Designing a minibinder for a DUF3700 domain-containing protein

Target sequence, which may be a single domain of the protein: MLAIFKKSVVDPPKELQSPASLQSSNRASSPQDTMNHFLASNSNNAFSIGFMDKAFLAYSKPSPSSNAQQRLFCGLNDIYCIFLGSLNNLWALNKQYGLSKGTDEAMLVSEAYRTLRDRGPFPAHEVLKGLEGSFGFVIYDQKAANVFVALGADETVKLYWGIASDVSVMISDNVDHIKASCLKSFAPFPAGCMYHSESGLKSFEHPSYKMKAMPRVDSEGAMCGAYFKVDVYSKVNSMPRVGSSANWANWGQQA

Starting binder sequence: MWIRIVKNGYTYPIEIDGDITFIYPYEDDDGDWVIVIIFDDDDGEELVFVLSPDDTEIEIERN

Folding the sequences together gives this model.
């Protein structure tokens, strides 16, 4: 899969930017050129959907191999989702959300996102902890102009994200596509984490802690981008006293 | 809502007085795969478009 989110939709995490990529940015493929390469290399087995100058999503059909990772796409009203992996409790989750038996993982997480957006009964970290199995997904909410990304803790699904020369945020399960446009301004998306374009990167495994960026070094010893991990000291130093809050999704926001 | 379909270098703008309710890829019994797009128009009619992914780009614009 490949997703491109323009600056008007996502203010990129500054920690993704590598000084080395700024010096070499004229050698990077544009995000659109990388999208065209994605489509060309997957001929007949891929399509893209654009949202004017805001967002672009590209999906490729999974390989027919019995060991191929599941990849799903849906647009459900204004919510567009690409889902990687497989949930072991899909049946139970479909019943929980009042969805039909034929509802797939992409449709399920789209409904879960819509419920969270519309102030559902559970905080986002509890919803994501309730997903059993392997997962990674990207949602573009066209109505709210928001992006939501989540990656399961088991690391069988991998996602990468980066900043292109035009300051677009790019997300893919194929690091070579990210490197083509982002050069060294990229990171693995952290396992057990979620990202919302308005609230930033958070761990759903460790919701009381903040995330921090660590410098990443390539095989030549040069600084390149970052990787993200839970800041194990943030709860001690910066945790405000918790009041009676019914909605954890709003707790990490501005005052 | 506007949907722009680019097919073989030609652009086919489609104006829908309504909203897209569903988009999904589908593989039929013959192994051919397509993109299904479902709209509700302003009259409450369900419209279904079936597109081959070959040389097809979909652009979605909200009014």
């Amino acid at each position: 899969m490949l997703a491109i989110f323009k600056k008007s939709v996502v203010d990129p995490p500054k920690e993704l930017q590598s000084p080395a990529s700024l010096q070499s940015s004229n050698r990077a493929s544009s995000p659109q050129d990388t999208m065209n390469h994605f489509l060309a290399s997957n001929s007949n087995n891929a399509f893209s959907i654009g949202f004017m100058d805001k967002a672009f999503l590209a999906y490729s059909k999974p390989s027919p191999s019995s060991n191929a990772q599941q990849r799903l796409f849906c647009g459900l009203n204004d919510i567009y989702c690409i889902f990687l992996g497989s949930l072991n409790n899909l049946w139970a989750l479909n019943k929980q959300y009042g969805l039909s038996k034929g509802t797939d993982e992409a449709m399920l997480v789209s409904e879960a996102y819509r419920t969270l957006r519309d102030r559902g009964p559970f905080p986002a970290h509890e919803v994501l902890k309730g997903l059993e199995g392997s997962f990674g997904f990207v949602i573009y909410d066209q109505k709210a102009a928001n992006v939501f990304v989540a990656l399961g803790a088991d690391e069988t699904v991998k996602l990468y994200w980066g900043i292109a020369s035009d300051v677009s945020v790019m997300i893919s399960d194929n690091v070579d596509h990210i490197k083509a446009s982002c050069l060294k301004s990229f990171a693995p998306f952290p396992a057990g984490c979620m990202y919302h374009s308005e609230s930033g990167l958070k761990s759903f495994e460790h919701p009381s802690y903040k995330m921090k960026a660590m410098p990443r070094v390539d095989s030549e010893g040069a600084m390149c981008g970052a990787y993200f991990k839970v800041d194990v000291y943030s709860k001690v130093n910066s945790m405000p006293r918790v009041g009676s809050s019914a909605n954890w999704a709003n707790w990490g926001q501005q005052a | 809502m506007w949907i722009r379909i680019v097919k073989n270098g030609y652009t086919y703008p489609i104006e829908i007085d309504g909203d897209i309710t569903f988009i999904y890829p589908y593989e039929d019994d013959d192994g051919d795969w397509v993109i299904v797009i479902i709209f509700d128009d302003d009259d409450g009619e369900e419209l279904v478009f079936v597109l081959s992914p070959d040389d097809t780009e979909i652009e979605i614009e909200r009014n």

All structures and outcomes described here are computed, not measured, and real binding may differ.

1. Given F22Y, the mutant is expected to equal the running best, here the starting binder, in binding the target. Binder Phe22 lies on a strand and rests against the target's Leu76 and Met107. Tyrosine keeps the ring and both partners, while its hydroxyl finds no hydrogen bond, so it appears to add little. Phe22 stays.

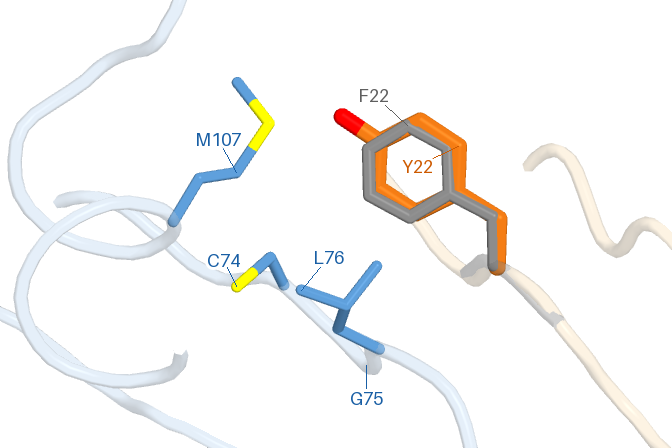
F22Y beside target Cys74, Gly75, Leu76 and Met107, with the old side chain in gray, the new one in orange and the target's residues in blue. Throughout, dashed lines are the polar contacts of just the one model drawn; a bond that most other predictions lack is treated as absent in the text.

2. In comparison to the running best, the binder carrying T56L shows a predicted gain in affinity. Thr56, on another binder strand, has no lasting contact with the target. Leucine reaches the ring of target Phe47, and its backbone hydrogen-bonds to that of target Ser48. Covering an aromatic ring and extending the pairing between strands plausibly outweigh binder Pro25 losing touch with target Phe47 and Tyr59. T56L joins the running best.

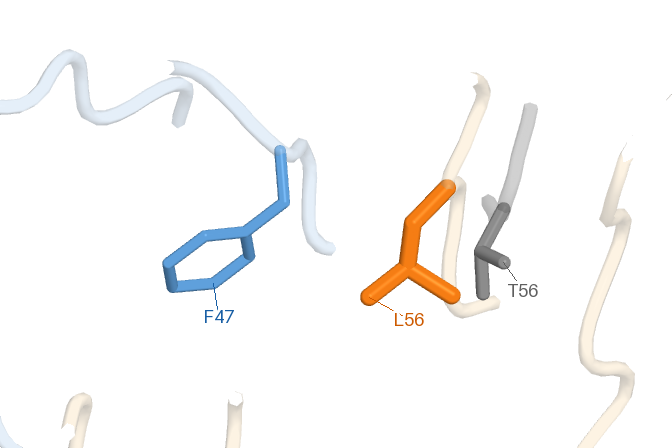
T56L next to target Phe47.

3. The I35Y mutant's modelled grip on the target is looser than before. Ile35, on a binder strand, lies against target Phe47. Tyrosine keeps that contact and adds a hydrogen bond to target Tyr59, and binder Tyr24 gains contacts too. However, binder Trp33 loses target Ala46 and Phe47, and binder Ile23 loses target Ile49. The larger ring may disturb more nonpolar packing than the new bonds repay. Ile35 stays.

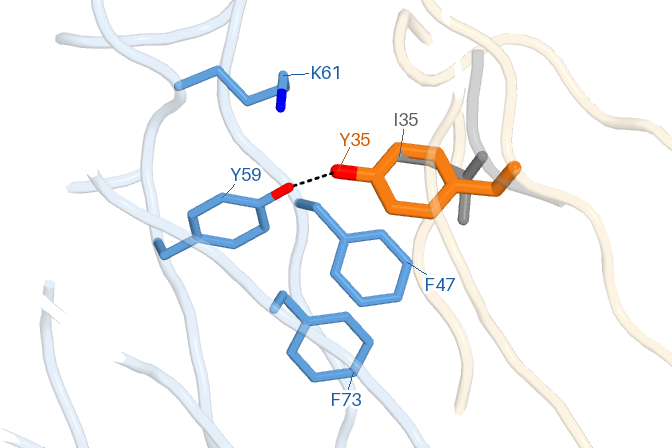
I35Y among target Phe47, Tyr59, Lys61 and Phe73.

4. In the G31A mutant, the interaction with the target is predicted to be preserved. Binder Gly31 only grazes target Lys61, and alanine makes no persistent contact at all. This strand position seems too peripheral for a methyl group to matter, and Gly31 is retained.

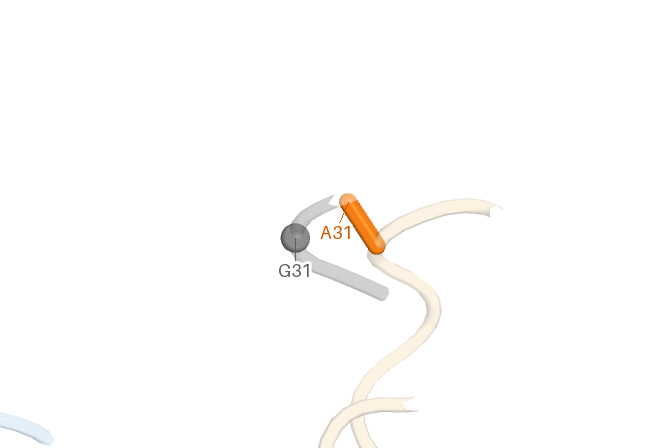
G31A, with no target residue near enough to be drawn.

5. The modelled complex suggests that T21V leaves binding much as it is in the running best. Binder Thr21 hydrogen-bonds to target Asn77 from backbone to backbone. Valine has a similar branched shape and keeps the bond, which needs no side-chain hydroxyl. Thr21 stays.

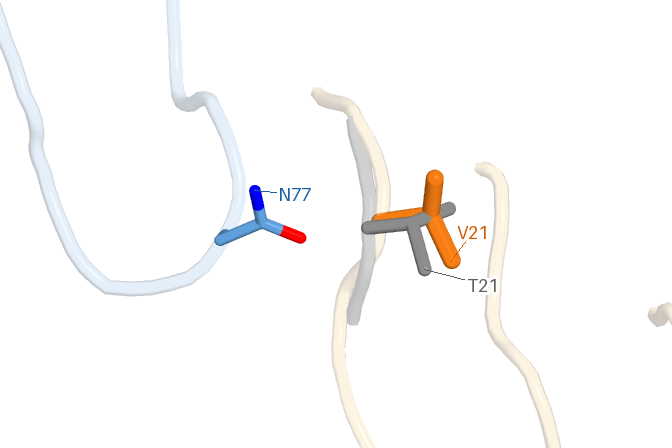
T21V beside target Asn77.

6. Given P53M, the mutant is expected to surpass the running best in binding the target. Pro53, in a binder loop, only brushes target Asn44 and Ala46. The long, flexible methionine lies across target Asn45, Ala46, Phe47 and Tyr59, taking over the Asn45 and Ala46 contacts from binder Trp33. Binder Pro25 also regains target Tyr59 and binder Ile58 meets target Phe47, although binder Ile23 loses target Ile49. Fuller coverage of this aromatic patch is the likely benefit. P53M is carried forward.

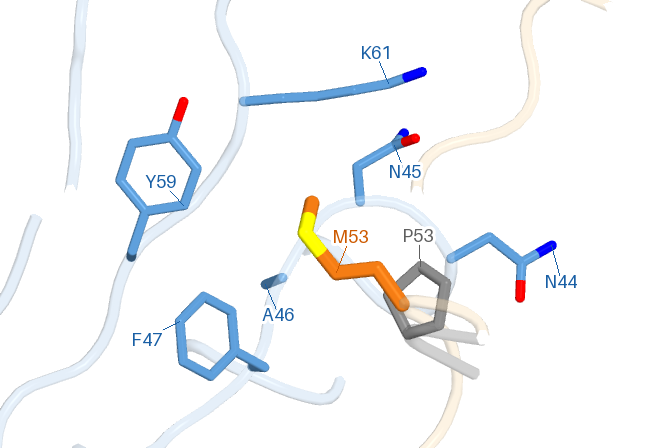
P53M with target Asn44, Asn45, Ala46, Phe47, Tyr59 and Lys61.

7. In comparison to the running best, the binder carrying Y24E and E61T shows a large predicted loss of affinity. Binder Tyr24 makes only slight contact with target Phe73, and glutamate in its place puts a negative charge near target Asp104. At binder loop position 61, threonine touches target Met52 just as glutamate does. Repulsion from Asp104 is the more obvious suspect, but neither change is tested alone. Both are dropped.

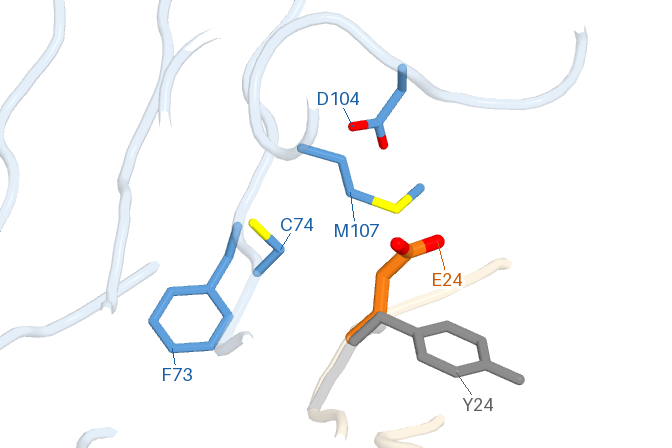
Y24E near target Phe73, Cys74, Asp104 and Met107.

8. With F22L and E59H together, the mutant's modelled grip is tighter than before. Binder Leu22 touches target Leu76 and Met107 more lightly than phenylalanine does. On the binder's other contacting edge strand, Glu59 skims target Gly50 and Met52, whereas histidine skims only Gly50. Neither new side chain explains the gain directly. It may come from a shift in how the strands sit: binder Ile60 gains a backbone hydrogen bond to target Met52, and binder Ile23 settles against target Tyr80, though binder Glu61 and Arg62 give up some contact. Both changes enter the running best.

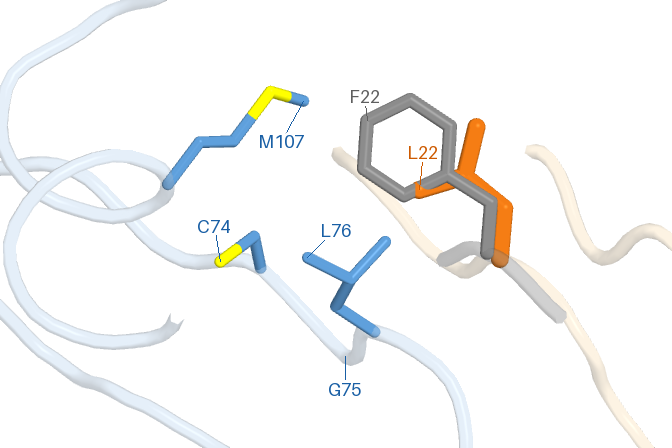
F22L beside target Cys74, Gly75, Leu76 and Met107.

9. In the T21Y mutant, the computed interaction is about as strong as before. Tyrosine keeps the backbone bond to target Asn77 and lays its ring on target Leu76, with no evident benefit. Since threonine, valine and tyrosine fare alike, binder position 21 seems to contribute mainly through its backbone. Thr21 remains.

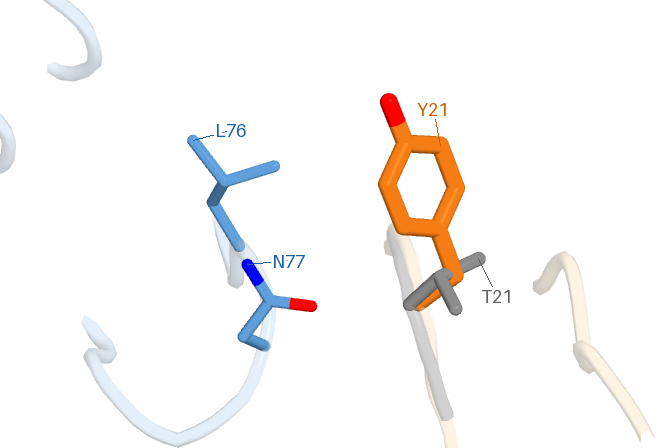
T21Y with target Leu76 and Asn77.

10. The modelled complex suggests that D54N does not appreciably change binding. Binder Asp54 sits in a loop against target Asn44, and asparagine, of nearly the same shape but uncharged, does likewise. The charge appears unimportant here, and Asp54 is kept.

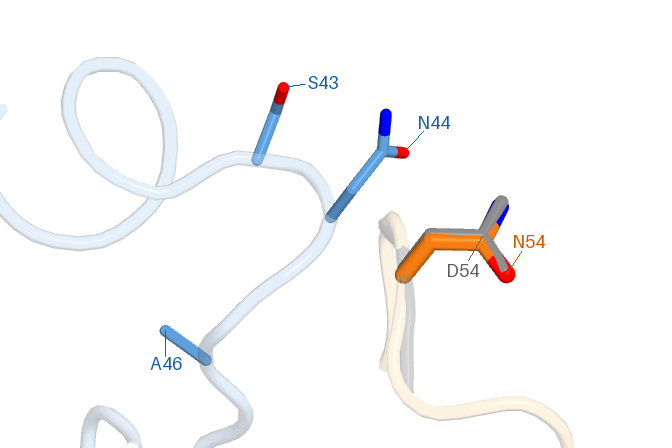
D54N near target Ser43, Asn44 and Ala46.

11. Given L56A, the mutant is expected to fall short of the running best in binding the target. Alanine keeps the backbone bond to target Ser48 but no longer reaches target Phe47. Binder Ile58 also loses Phe47, although binder Pro25 picks it up, and binder Met53 loses target Lys61. With threonine and alanine both trailing leucine, the advantage probably lies in a nonpolar side chain long enough to cover the ring. Leu56 stays.

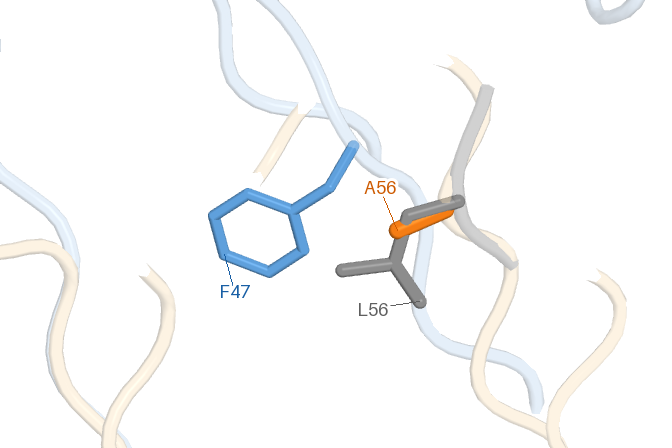
L56A next to target Phe47.

12. In comparison to the running best, the binder carrying I20H and I23G shows a steep predicted drop in affinity. Binder Ile20 is only loosely in touch with target Asn77 and Tyr80, while histidine hydrogen-bonds to both. Binder Ile23, however, fits against target Phe73, Gly75 and Tyr80 and pairs with the Gly75 backbone, and glycine gives up nearly all of this. The backbone bonds from binder Thr21 to target Asn77 and from binder Leu56 to target Ser48 also disappear. Glycine probably leaves a gap and loosens the strand, though the pairing of changes prevents a separate verdict on His20. Neither is kept.

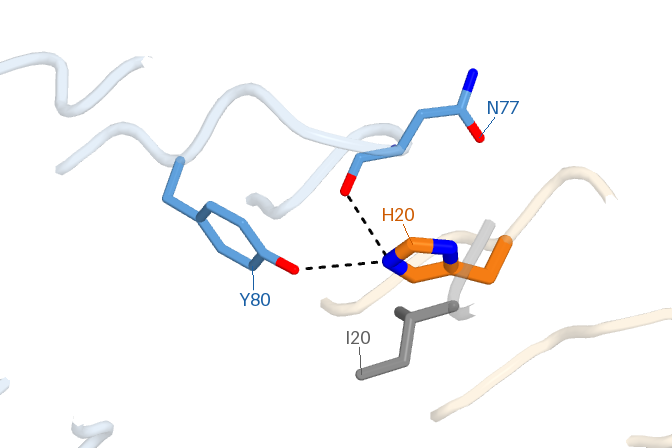
I20H beside target Asn77 and Tyr80.

13. With Y24K and I60L, the mutant's predicted grip is no tighter or looser than before. Where binder Tyr24 hardly engages the target, lysine forms a salt bridge with target Asp104, hydrogen-bonds to the backbone of target Phe73 and leans on target Met107. Binder Leu60 reproduces the isoleucine's packing on target Ile49 and Phe51 and its backbone bonds to target Gly50 and Met52. The added contacts bring no net gain, so the running best stands.

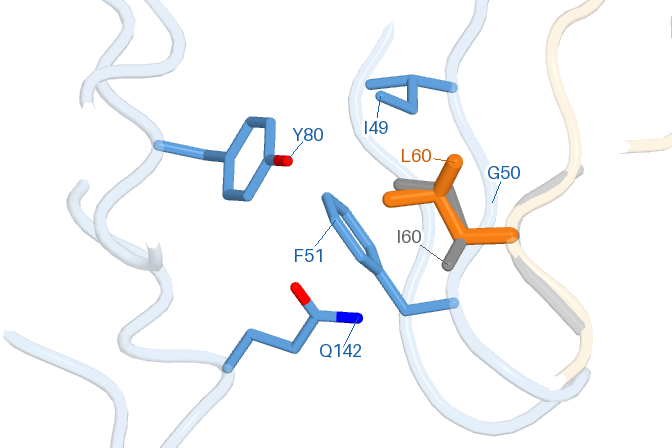
I60L among target Ile49, Gly50, Phe51, Tyr80 and Gln142.

14. In the mutant with E57L and I60V, the computed interaction is greatly weakened. Binder Glu57 rests on Leu39 in a target helix, and leucine there only brushes Leu39 and target Ser48. Binder Val60 keeps the same partners as isoleucine. The contacts do not account for so large a loss. The shorter valine may fill the space by target Ile49 and Phe51 less well, but either change could be responsible. Both are discarded.

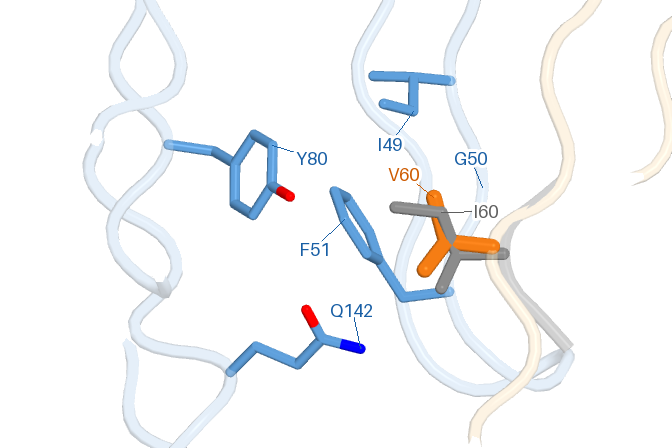
I60V among target Ile49, Gly50, Phe51, Tyr80 and Gln142.

15. The modelled complex suggests that Y24K alone leaves binding level with the running best. Lysine again reaches target Asp104, Phe73 and Met107. A surface salt bridge competes with water and restrains a flexible side chain, which may cancel its benefit. Comparison with mutant 13 also implies that I60L is roughly neutral. Tyr24 is retained.

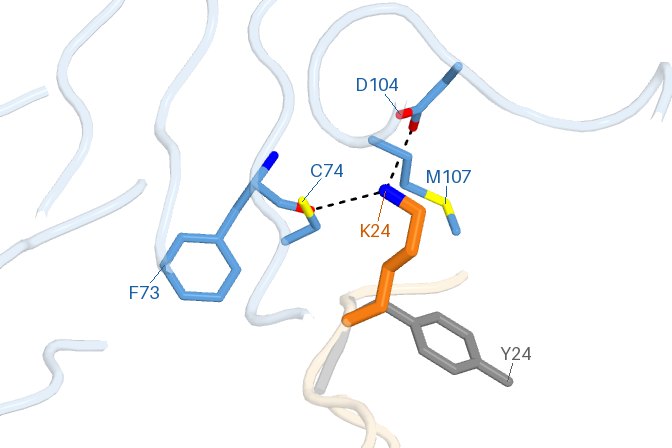
Y24K near target Phe73, Cys74, Asp104 and Met107.

16. Given L22F, the mutant is expected to match the running best in binding the target. Restoring the binder's phenylalanine brings back firmer contact with target Leu76 and Met107, to no clear advantage. Because His59 is still present, this points to E59H as the likelier source of the gain in mutant 8. Leu22 stays.

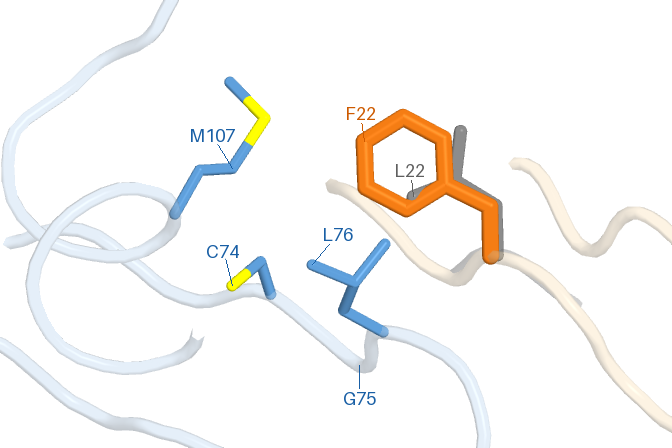
L22F beside target Cys74, Gly75, Leu76 and Met107.

The best design overall is mutant 8, which carries F22L, P53M, T56L and E59H. It is predicted to bind far better than the starting binder, and its interface is modelled with confidence.

Final binder sequence: MWIRIVKNGYTYPIEIDGDITLIYPYEDDDGDWVIVIIFDDDDGEELVFVLSMDDLEIHIERN

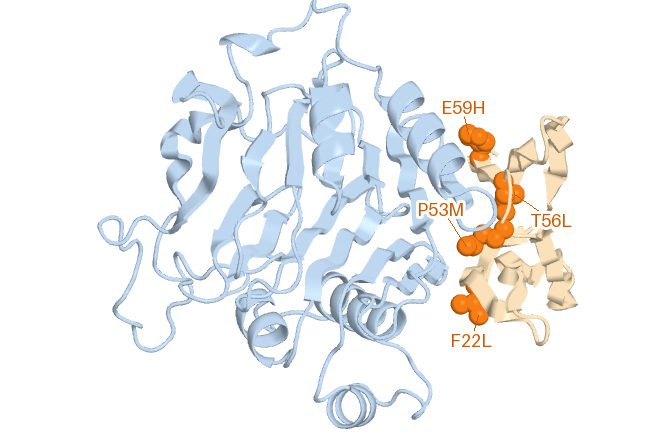
The whole final complex, with the target in pale blue, the binder in pale orange and the side chains that differ from the start as orange spheres.

For this target, the predictions favor a binder that pairs backbone to backbone along two stretches. Binder residues 21 and 23 meet target Asn77 and Gly75, while binder residues 56, 58 and 60 meet target Ser48, Gly50 and Met52. Nonpolar side chains cover the surface between them. On the binder, the preferred set is Ile23 against target Phe73 and Tyr80, Met53 across target Phe47 and Tyr59, Leu56, Ile35 and Ile58 around target Phe47, and isoleucine or leucine at 60 against target Ile49 and Phe51. Histidine appears preferable to glutamate at binder position 59, while positions 21, 22, 31 and 54 tolerate the changes tried.

The predictions argue against shortening binder Leu56 or placing tyrosine at 35. Less certainly, since these changes come only in pairs, they argue against glycine at 23, a negative charge at 24 near target Asp104, and leucine at 57 combined with valine at 60. Extra hydrogen bonds and salt bridges from side chains bring no predicted gain here on their own, so preserve the strand pairing and give priority to well-fitted nonpolar packing around target Phe47.